# How an Antibody Meets a DUF6876 Domain Protein

A phenylalanine in one of the target's surface loops is the most distinctive feature of this site: a greasy aromatic ring that several antibody side chains crowd around at once. Around it lie more greasy residues and, further out, a scatter of acidic ones. The target is a DUF6876 domain-containing protein from Alphaproteobacteria, and the binder is an antibody Fv, the paired variable domains of a heavy and a light chain.

Every structure and verdict here is a prediction model's view of the interface, not a laboratory measurement.

Target sequence: MDKTEIGQFKNELAQFNGAERFYRHPMNQQILFTDGVKFFAERAGAFWLLDILATELNEIRKVEEFIVVRLNVTGSKAVLISDDGNDNVLHTKNISLTDAPEGEWKFYMVVADRDANDRVTMTTIMLPSEY

Starting antibody: VH: EVQLQQSGAELVKPGASVKLSCTASGFTITNSTMHWVKQRPEQGLEWIGRIYPRKGDIKYDPKFQGKATITADTSSNTAYLQLSSLTSEDTAVYYCARRFLMDYWGQGTTLTVSS VL: DIVLTQSQKFMSTSVGDRVSVTCKASQNSRIFFAWYQQKPGQSPKALIYSAFFQKSGVPDRFTGSGSGTDFTLTISNVQSEDLAEYFCQQQTRETYTFGGGTKLEIK

The two are predicted to dock like this:
Amino acid sequence: MDKTEIGQFKNELAQFNGAERFYRHPMNQQILFTDGVKFFAERAGAFWLLDILATELNEIRKVEEFIVVRLNVTGSKAVLISDDGNDNVLHTKNISLTDAPEGEWKFYMVVADRDANDRVTMTTIMLPSEY
Amino acid sequence: EVQLQQSGAELVKPGASVKLSCTASGFTITNSTMHWVKQRPEQGLEWIGRIYPRKGDIKYDPKFQGKATITADTSSNTAYLQLSSLTSEDTAVYYCARRFLMDYWGQGTTLTVSS
Amino acid sequence: DIVLTQSQKFMSTSVGDRVSVTCKASQNSRIFFAWYQQKPGQSPKALIYSAFFQKSGVPDRFTGSGSGTDFTLTISNVQSEDLAEYFCQQQTRETYTFGGGTKLEIK
């Protein structure tokens, strides 16, 4: 994806201002993601990101109601950094090879439901524009 | 087994201040957003504000800025709403609710401001 | 500034009926759109989260739907215990806004 295509992609992502549908992660039934996140994953070839979020952050999302996720892509490498929205880093992962487009890509993971025992049962991954 | 127990009804005079309490059991408020909501029959539900004790995050609806003060005491697991310079417009039922999604509400406290 | 409008303040129905409560938002907000039930003399109880999903323990007859800025709570096979006021609600990181409410009466 070249520089012009990345600019168009960012503009398209900004048009997602609310979800029409929600999708359940195939390997973690407690993770939902929005139309906009699905669109990102398809266009950027980045369903692996959703897999990382659904697995490596699975215990973290149960104690943190709101998580900011940043994917910083430089060349073919990336750094995934997640924080609590208050400058406290919760998780960091280096990604040695990716075809994801260059730039910073931002997501939220937000608790959507709890059971009668106050345990988190659902977390939704979304774009900032959908929040 | 989650419970939010609110303080009893209050009858106060205009110009006074009042402090309402909301005590949690079955969870700790330290890692929970705690909200206050005002309800009047003809004006419905109005969000007053929230506190997140661990993060020190306090936010008010602009309508209640200067009127309401939200605090928390994590050692007693209690959230507080203080209302100042009371008028008849402050006569309402006040609810506390927990968590970002407001999934559980207290029983409500009736405040009556009358001369 | 999100404004939630419930244009019907009162609705009347019978046990076994299907009823729909509507809410119009000034901006698209489906992800953090919720429905609450308040029975007489009780505090509000959450029914629907993210516009579409039932809270744990809520009967299947309560369903949520939405398109654009128009949202609907549908109660199928209405029961006598569904006598309540129903509120839509939307939140952001900054504010929480409620609709004006719809009182459901059951004959």

Residues are numbered sequentially along each chain shown. Binder residues carry the prefix H: (heavy) or L: (light); residues without a prefix belong to the target.

## The starting interface

The distinctive phenylalanine is Phe22. In the starting model L:Ile31, L:Ser50, L:Phe52 and L:Phe53 all pack against it. Beside this cluster, L:Phe32 and H:Phe100 pack on Val110 and Tyr131. Charge frames the greasy center: H:Arg54 pairs with Glu64, H:Arg98 and H:Arg99 with Asp118, L:Arg30 with Glu20, and L:Lys55 with Asp113.

Each mutant below is built on the parent, meaning the best design so far.

## The heavy chain's first loop, beside Glu65

According to the prediction, the mutant with H:Thr33Tyr and L:Thr92Tyr binds the target better than the parent, so it becomes the new parent. Position H:33 only grazes Glu65, before and after. L:Thr92 grazes Tyr131, while L:Tyr92 keeps no lasting contact. Nearby, L:Arg93 loses its packing on Phe66 and Tyr131, and L:Glu94 now packs on Tyr131. These contacts don't explain the gain, and the two mutations can't be credited separately.

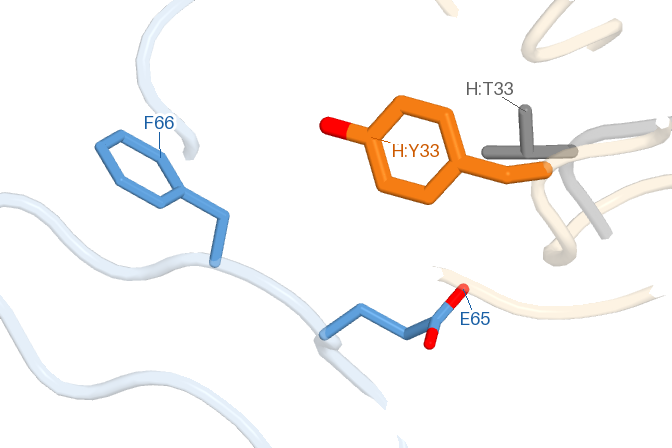
H:Thr33Tyr near the target's Glu65 and Phe66 (blue), with the old side chain in gray and the new one in orange. In every panel, a dashed line is a polar contact in that particular model; the text follows the consensus of the predictions, so the two can differ.

With H:Ser32Asn in place, the binder is predicted to underperform the parent, which stays as it was. Serine and asparagine, both polar and uncharged, each make only slight contact with Glu65. The changes lie elsewhere: L:Glu94 no longer packs on Tyr131, and H:Arg98 now sits close to Arg114, another positive charge. That repulsion may contribute to the loss.

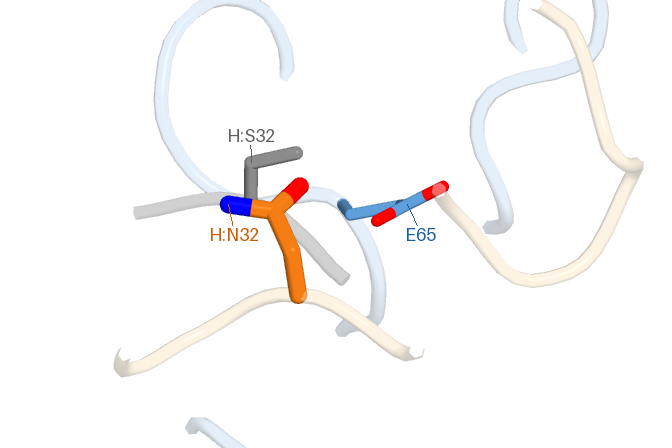
H:Ser32Asn near the target's Glu65.

## The light chain's second loop, from Phe22 to Asp113

Once L:Phe53Trp is adopted, the binder is predicted to bind the target far more loosely, and the parent is kept. In the parent, L:Phe53 packs on Phe22 and Leu32, greasy against greasy. Tryptophan is also aromatic, but larger, and the model can't place this mutant with confidence, so its new contacts can't be read. Perhaps the extra bulk doesn't fit.

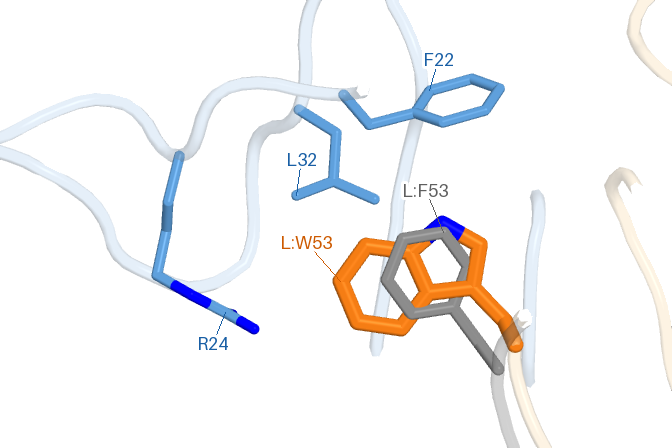
L:Phe53Trp near the target's Phe22, Arg24 and Leu32.

If I had to sum up the prediction for L:Ser56Arg in a word, it'd be "worse", and by a large margin; the parent stands. L:Ser56 is a small residue with two hydrogen bonds to Asp113, one of them through its own backbone. Arginine's positive charge might seem a good match for that acid, yet no reliable pose emerges. A likely reason is that such a long side chain disturbs a spot suited to a small one.

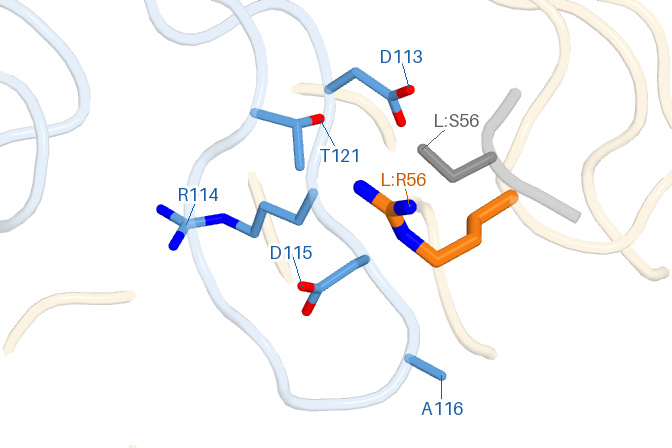
L:Ser56Arg laid onto the earlier design's pose, near the target's Asp113, Arg114, Asp115, Ala116 and Thr121.

According to the prediction, the mutant combining H:Tyr33Trp with L:Ser56Arg binds the target far worse than the parent, which again carries forward. H:Tyr33 only brushes Glu65, whereas L:Ser56 holds Asp113. Since L:Ser56Arg alone already fares this badly, it could account for the result by itself. Whether tryptophan suits H:33 remains open.

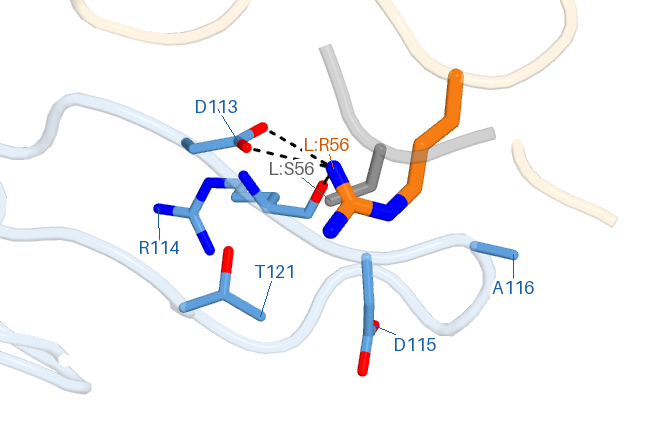
L:Ser56Arg, from the mutant that also carries H:Tyr33Trp, near the target's Asp113, Arg114, Asp115, Ala116 and Thr121.

## The light chain's first loop, over Val110 and Asn17

With L:Phe32His in place, the binder is predicted to underperform the parent by a wide margin, so the parent is unchanged. L:Phe32 packs on Val110, Met126 and Tyr131, a largely greasy surface. Histidine keeps an aromatic ring but is smaller and more polar, which probably suits these neighbors less well. The mutant's own contacts are too uncertain to describe.

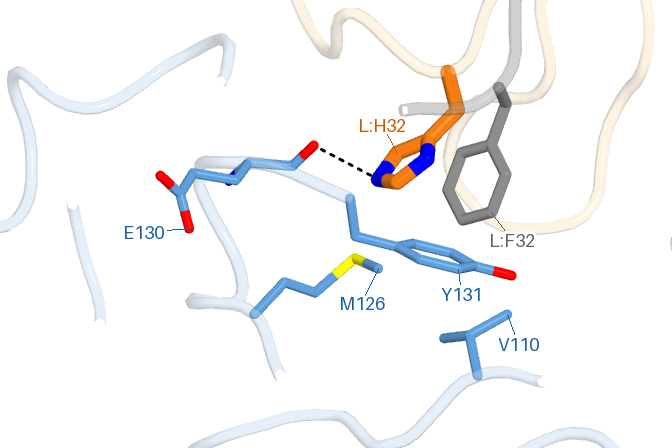
L:Phe32His near the target's Val110, Met126, Glu130 and Tyr131.

Once L:Ser29Asp and L:Arg30Lys are adopted together, the binder is predicted to bind the target far more loosely; the parent remains. In the parent, L:Ser29 lightly touches Asn17 and Gly18, and L:Arg30 lightly touches Gly18. Lysine preserves the positive charge, while aspartate is larger than serine and negatively charged. The added size at L:29 may be a problem, but the pair can't be untangled, and the model is unsure where the mutant sits.

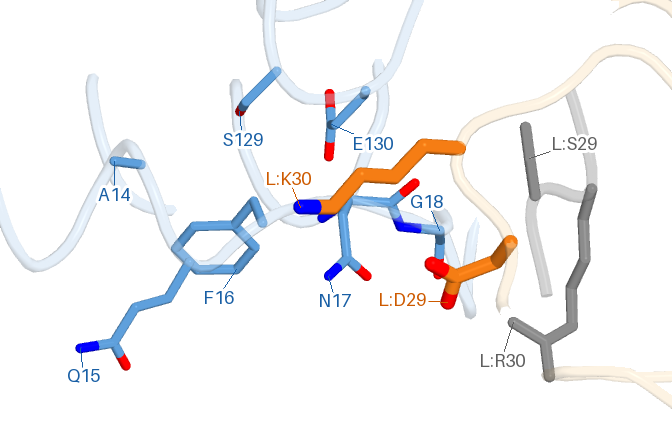
L:Ser29Asp and L:Arg30Lys laid onto the earlier design's pose, near the target's Ala14, Gln15, Phe16, Asn17, Gly18, Ser129 and Glu130.

## Where the two chains share the surface

If I had to sum up the prediction for H:Phe100Trp with L:Ser50Arg in a word, it'd be "worse", again by a large margin, and the parent is retained. H:Phe100 packs on Val110 and Tyr131 and makes a backbone hydrogen bond to Glu65. L:Ser50 packs on Phe22. Both replacements are bulkier, so crowding is a plausible cause, though nothing here shows which mutation matters more.

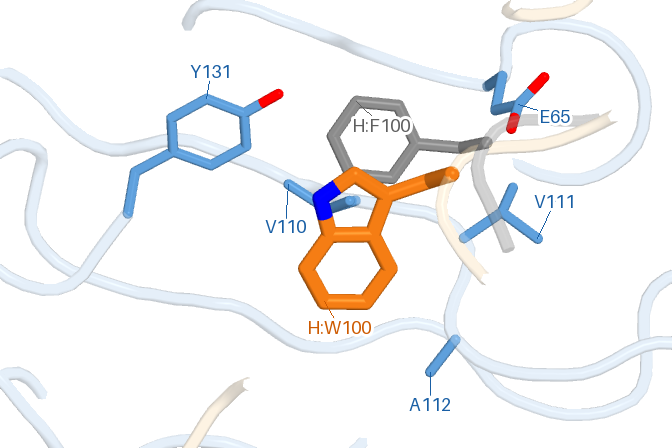
H:Phe100Trp near the target's Glu65, Val110, Val111, Ala112 and Tyr131.

According to the prediction, the mutant with H:Tyr52Ala and L:Ser29Asn binds the target far worse than the parent, which stays in place. H:Tyr52 has no lasting target contact to lose, and L:Ser29 has only its light touch on Asn17 and Gly18. Those contacts don't explain so large a drop. Asparagine, like aspartate, is bigger than serine, but the blame can't be assigned.

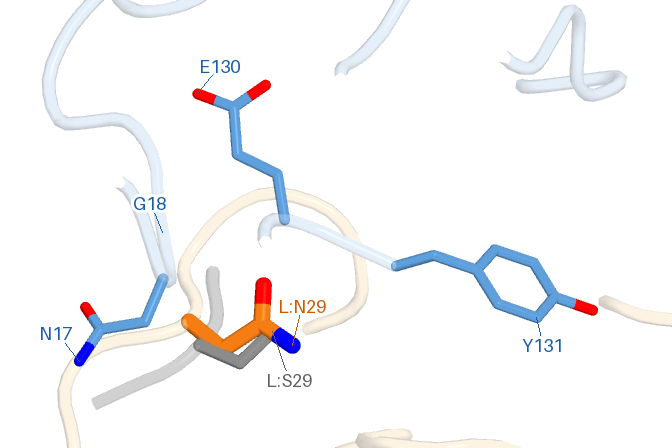
L:Ser29Asn near the target's Asn17, Gly18, Glu130 and Tyr131.

With L:Phe53Val and L:Arg93Met in place, the binder is predicted to fall far short of the parent, so neither mutation is kept. Valine is greasy but smaller than phenylalanine, and it probably fills less of the space beside Phe22 and Leu32. L:Arg93 only skims Tyr131 in the parent; methionine removes its charge. The two effects remain entangled.

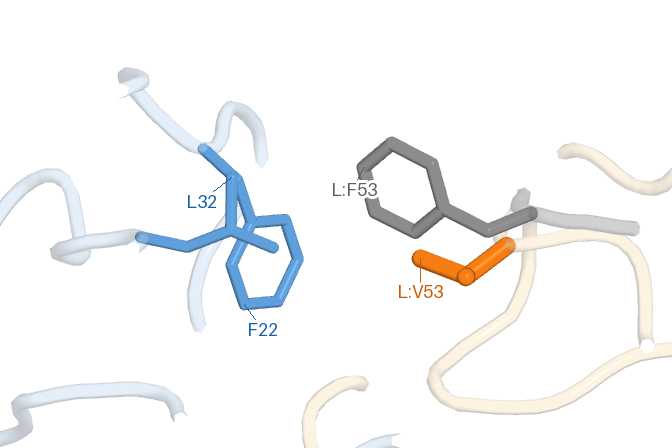
L:Phe53Val near the target's Phe22 and Leu32.

Once H:Arg98Leu and L:Tyr92Arg are adopted, the binder is predicted to bind the target far more loosely, and the parent holds. H:Arg98 packs on Asp118 and forms a salt bridge with it; uncharged leucine can't replace that pairing, which may explain part of the loss. L:Tyr92 has no lasting target contact, so the effect of arginine there is unclear.

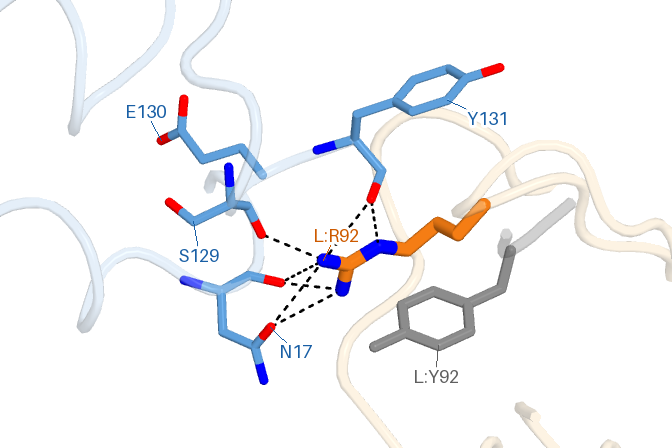
L:Tyr92Arg near the target's Asn17, Ser129, Glu130 and Tyr131.

## Small and aromatic positions around the greasy center

If I had to sum up the prediction for L:Ser50Val in a word, it'd be "worse", and by a large margin, leaving the parent as it was. This mutation stands alone, so the verdict belongs to position L:50. Valine might look like a natural partner for Phe22, but it is somewhat bulkier than serine. Together with the earlier arginine mutant, this hints that there is little spare room.

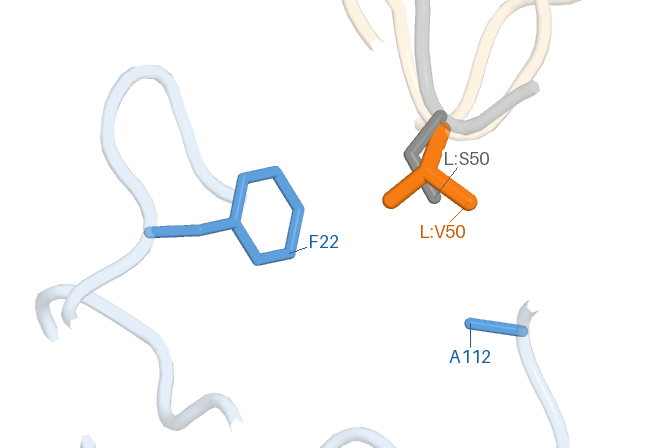
L:Ser50Val near the target's Phe22 and Ala112.

According to the prediction, the mutant with H:Leu101Phe and L:Phe32Tyr binds the target far worse than the parent, which is carried forward. H:Leu101 packs on the small Ala112, and phenylalanine brings more bulk. At L:32, tyrosine adds a polar hydroxyl to a ring that faces Val110, Met126 and Tyr131. Either change could hurt, and no trustworthy pose separates them.

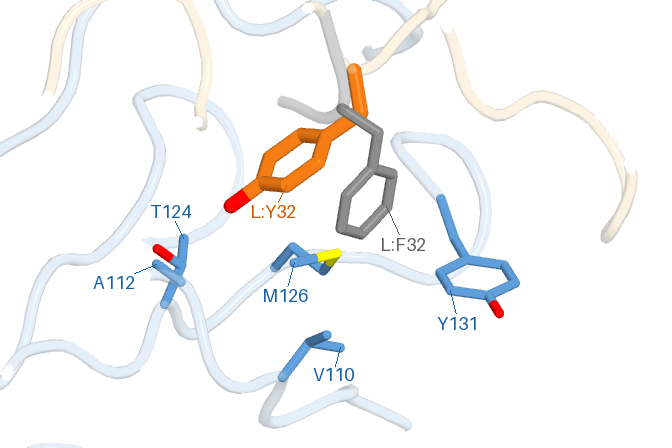
L:Phe32Tyr laid onto the earlier design's pose, near the target's Val110, Ala112, Thr124, Met126 and Tyr131.

With L:Tyr92Ile in place, the binder is predicted to outperform the parent by a wide margin and becomes the new parent. L:Tyr92 makes no lasting contact, while L:Ile92 just grazes Tyr131. A compact, greasy side chain may suit this spot better than a large tyrosine, but so slight a touch doesn't explain the size of the gain.

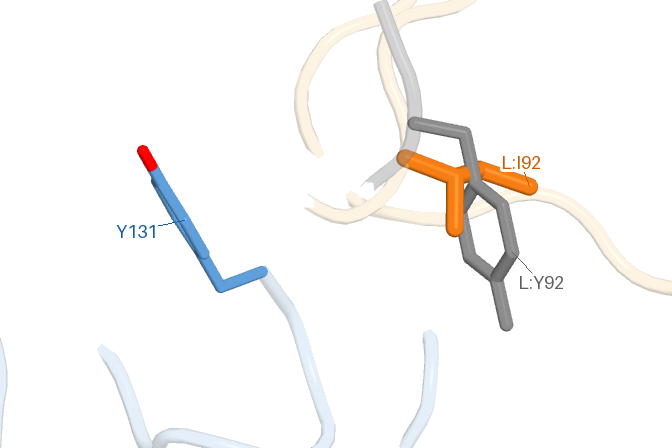
L:Tyr92Ile near the target's Tyr131.

## The complete interface

The last parent is the overall best, and its predicted advantage over the starting design is large. It differs at two positions: H:33 is now tyrosine, and L:92, originally threonine, is isoleucine.

Final antibody: VH: EVQLQQSGAELVKPGASVKLSCTASGFTITNSYMHWVKQRPEQGLEWIGRIYPRKGDIKYDPKFQGKATITADTSSNTAYLQLSSLTSEDTAVYYCARRFLMDYWGQGTTLTVSS VL: DIVLTQSQKFMSTSVGDRVSVTCKASQNSRIFFAWYQQKPGQSPKALIYSAFFQKSGVPDRFTGSGSGTDFTLTISNVQSEDLAEYFCQQQIRETYTFGGGTKLEIK

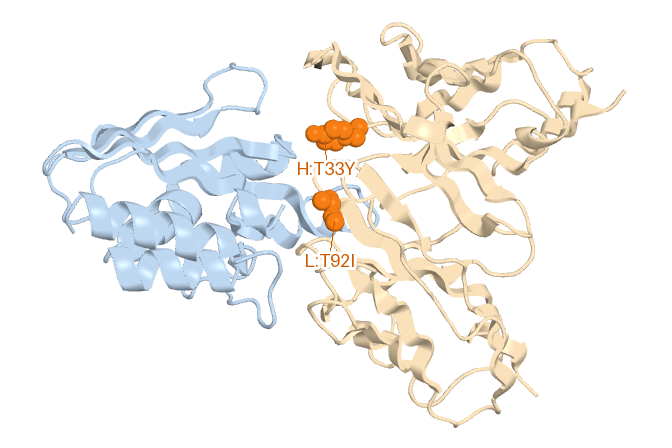
The whole final complex, with the target in pale blue, the binder in pale orange, and the side chains that differ from the start as orange spheres.

The model places this complex with confidence. Compared with the start, L:Arg30 now packs on Asn17, Glu130 and Tyr131, and its side chain hydrogen-bonds to the backbone of Ser129 and Tyr131. L:Glu94 packs on and hydrogen-bonds to Tyr131, and H:Arg54 pairs with Asp84 as well as Glu64.

## What this target wants from a binder

The predictions favor a greasy, closely fitted center. Around Phe22 and Leu32, L:53 should stay phenylalanine: tryptophan alone fares far worse, and valine does too, though alongside another mutation. L:32 should also stay phenylalanine over Val110, Met126 and Tyr131, since histidine fails alone and tyrosine fails in a pair. H:Phe100 and H:Leu101 look worth keeping, but their larger replacements were only modelled in combination.

Small residues deserve equal care. Serine is favored at L:50 and L:56, where single mutations to valine and arginine respectively bring large predicted losses. L:Ser29 may be similar, though both of its replacements came with partners. At H:32, serine is modestly preferred over asparagine.

Around the rim, the acids Glu64, Asp84, Asp113 and Asp118 call for positive side chains, supplied here by H:Arg54, H:Lys55, L:Lys55, H:Arg98 and H:Arg99. Only H:Arg98 was mutated, and only in a pair, so this advice rests mainly on the modelled contacts.

Finally, L:92 favors isoleucine over tyrosine beside Tyr131, while tyrosine at H:33 arrived in a favorable pair and has no separate proof. What to avoid is extra bulk at the small positions, added polarity at L:32, and positive charge placed near an acid without regard for the room available.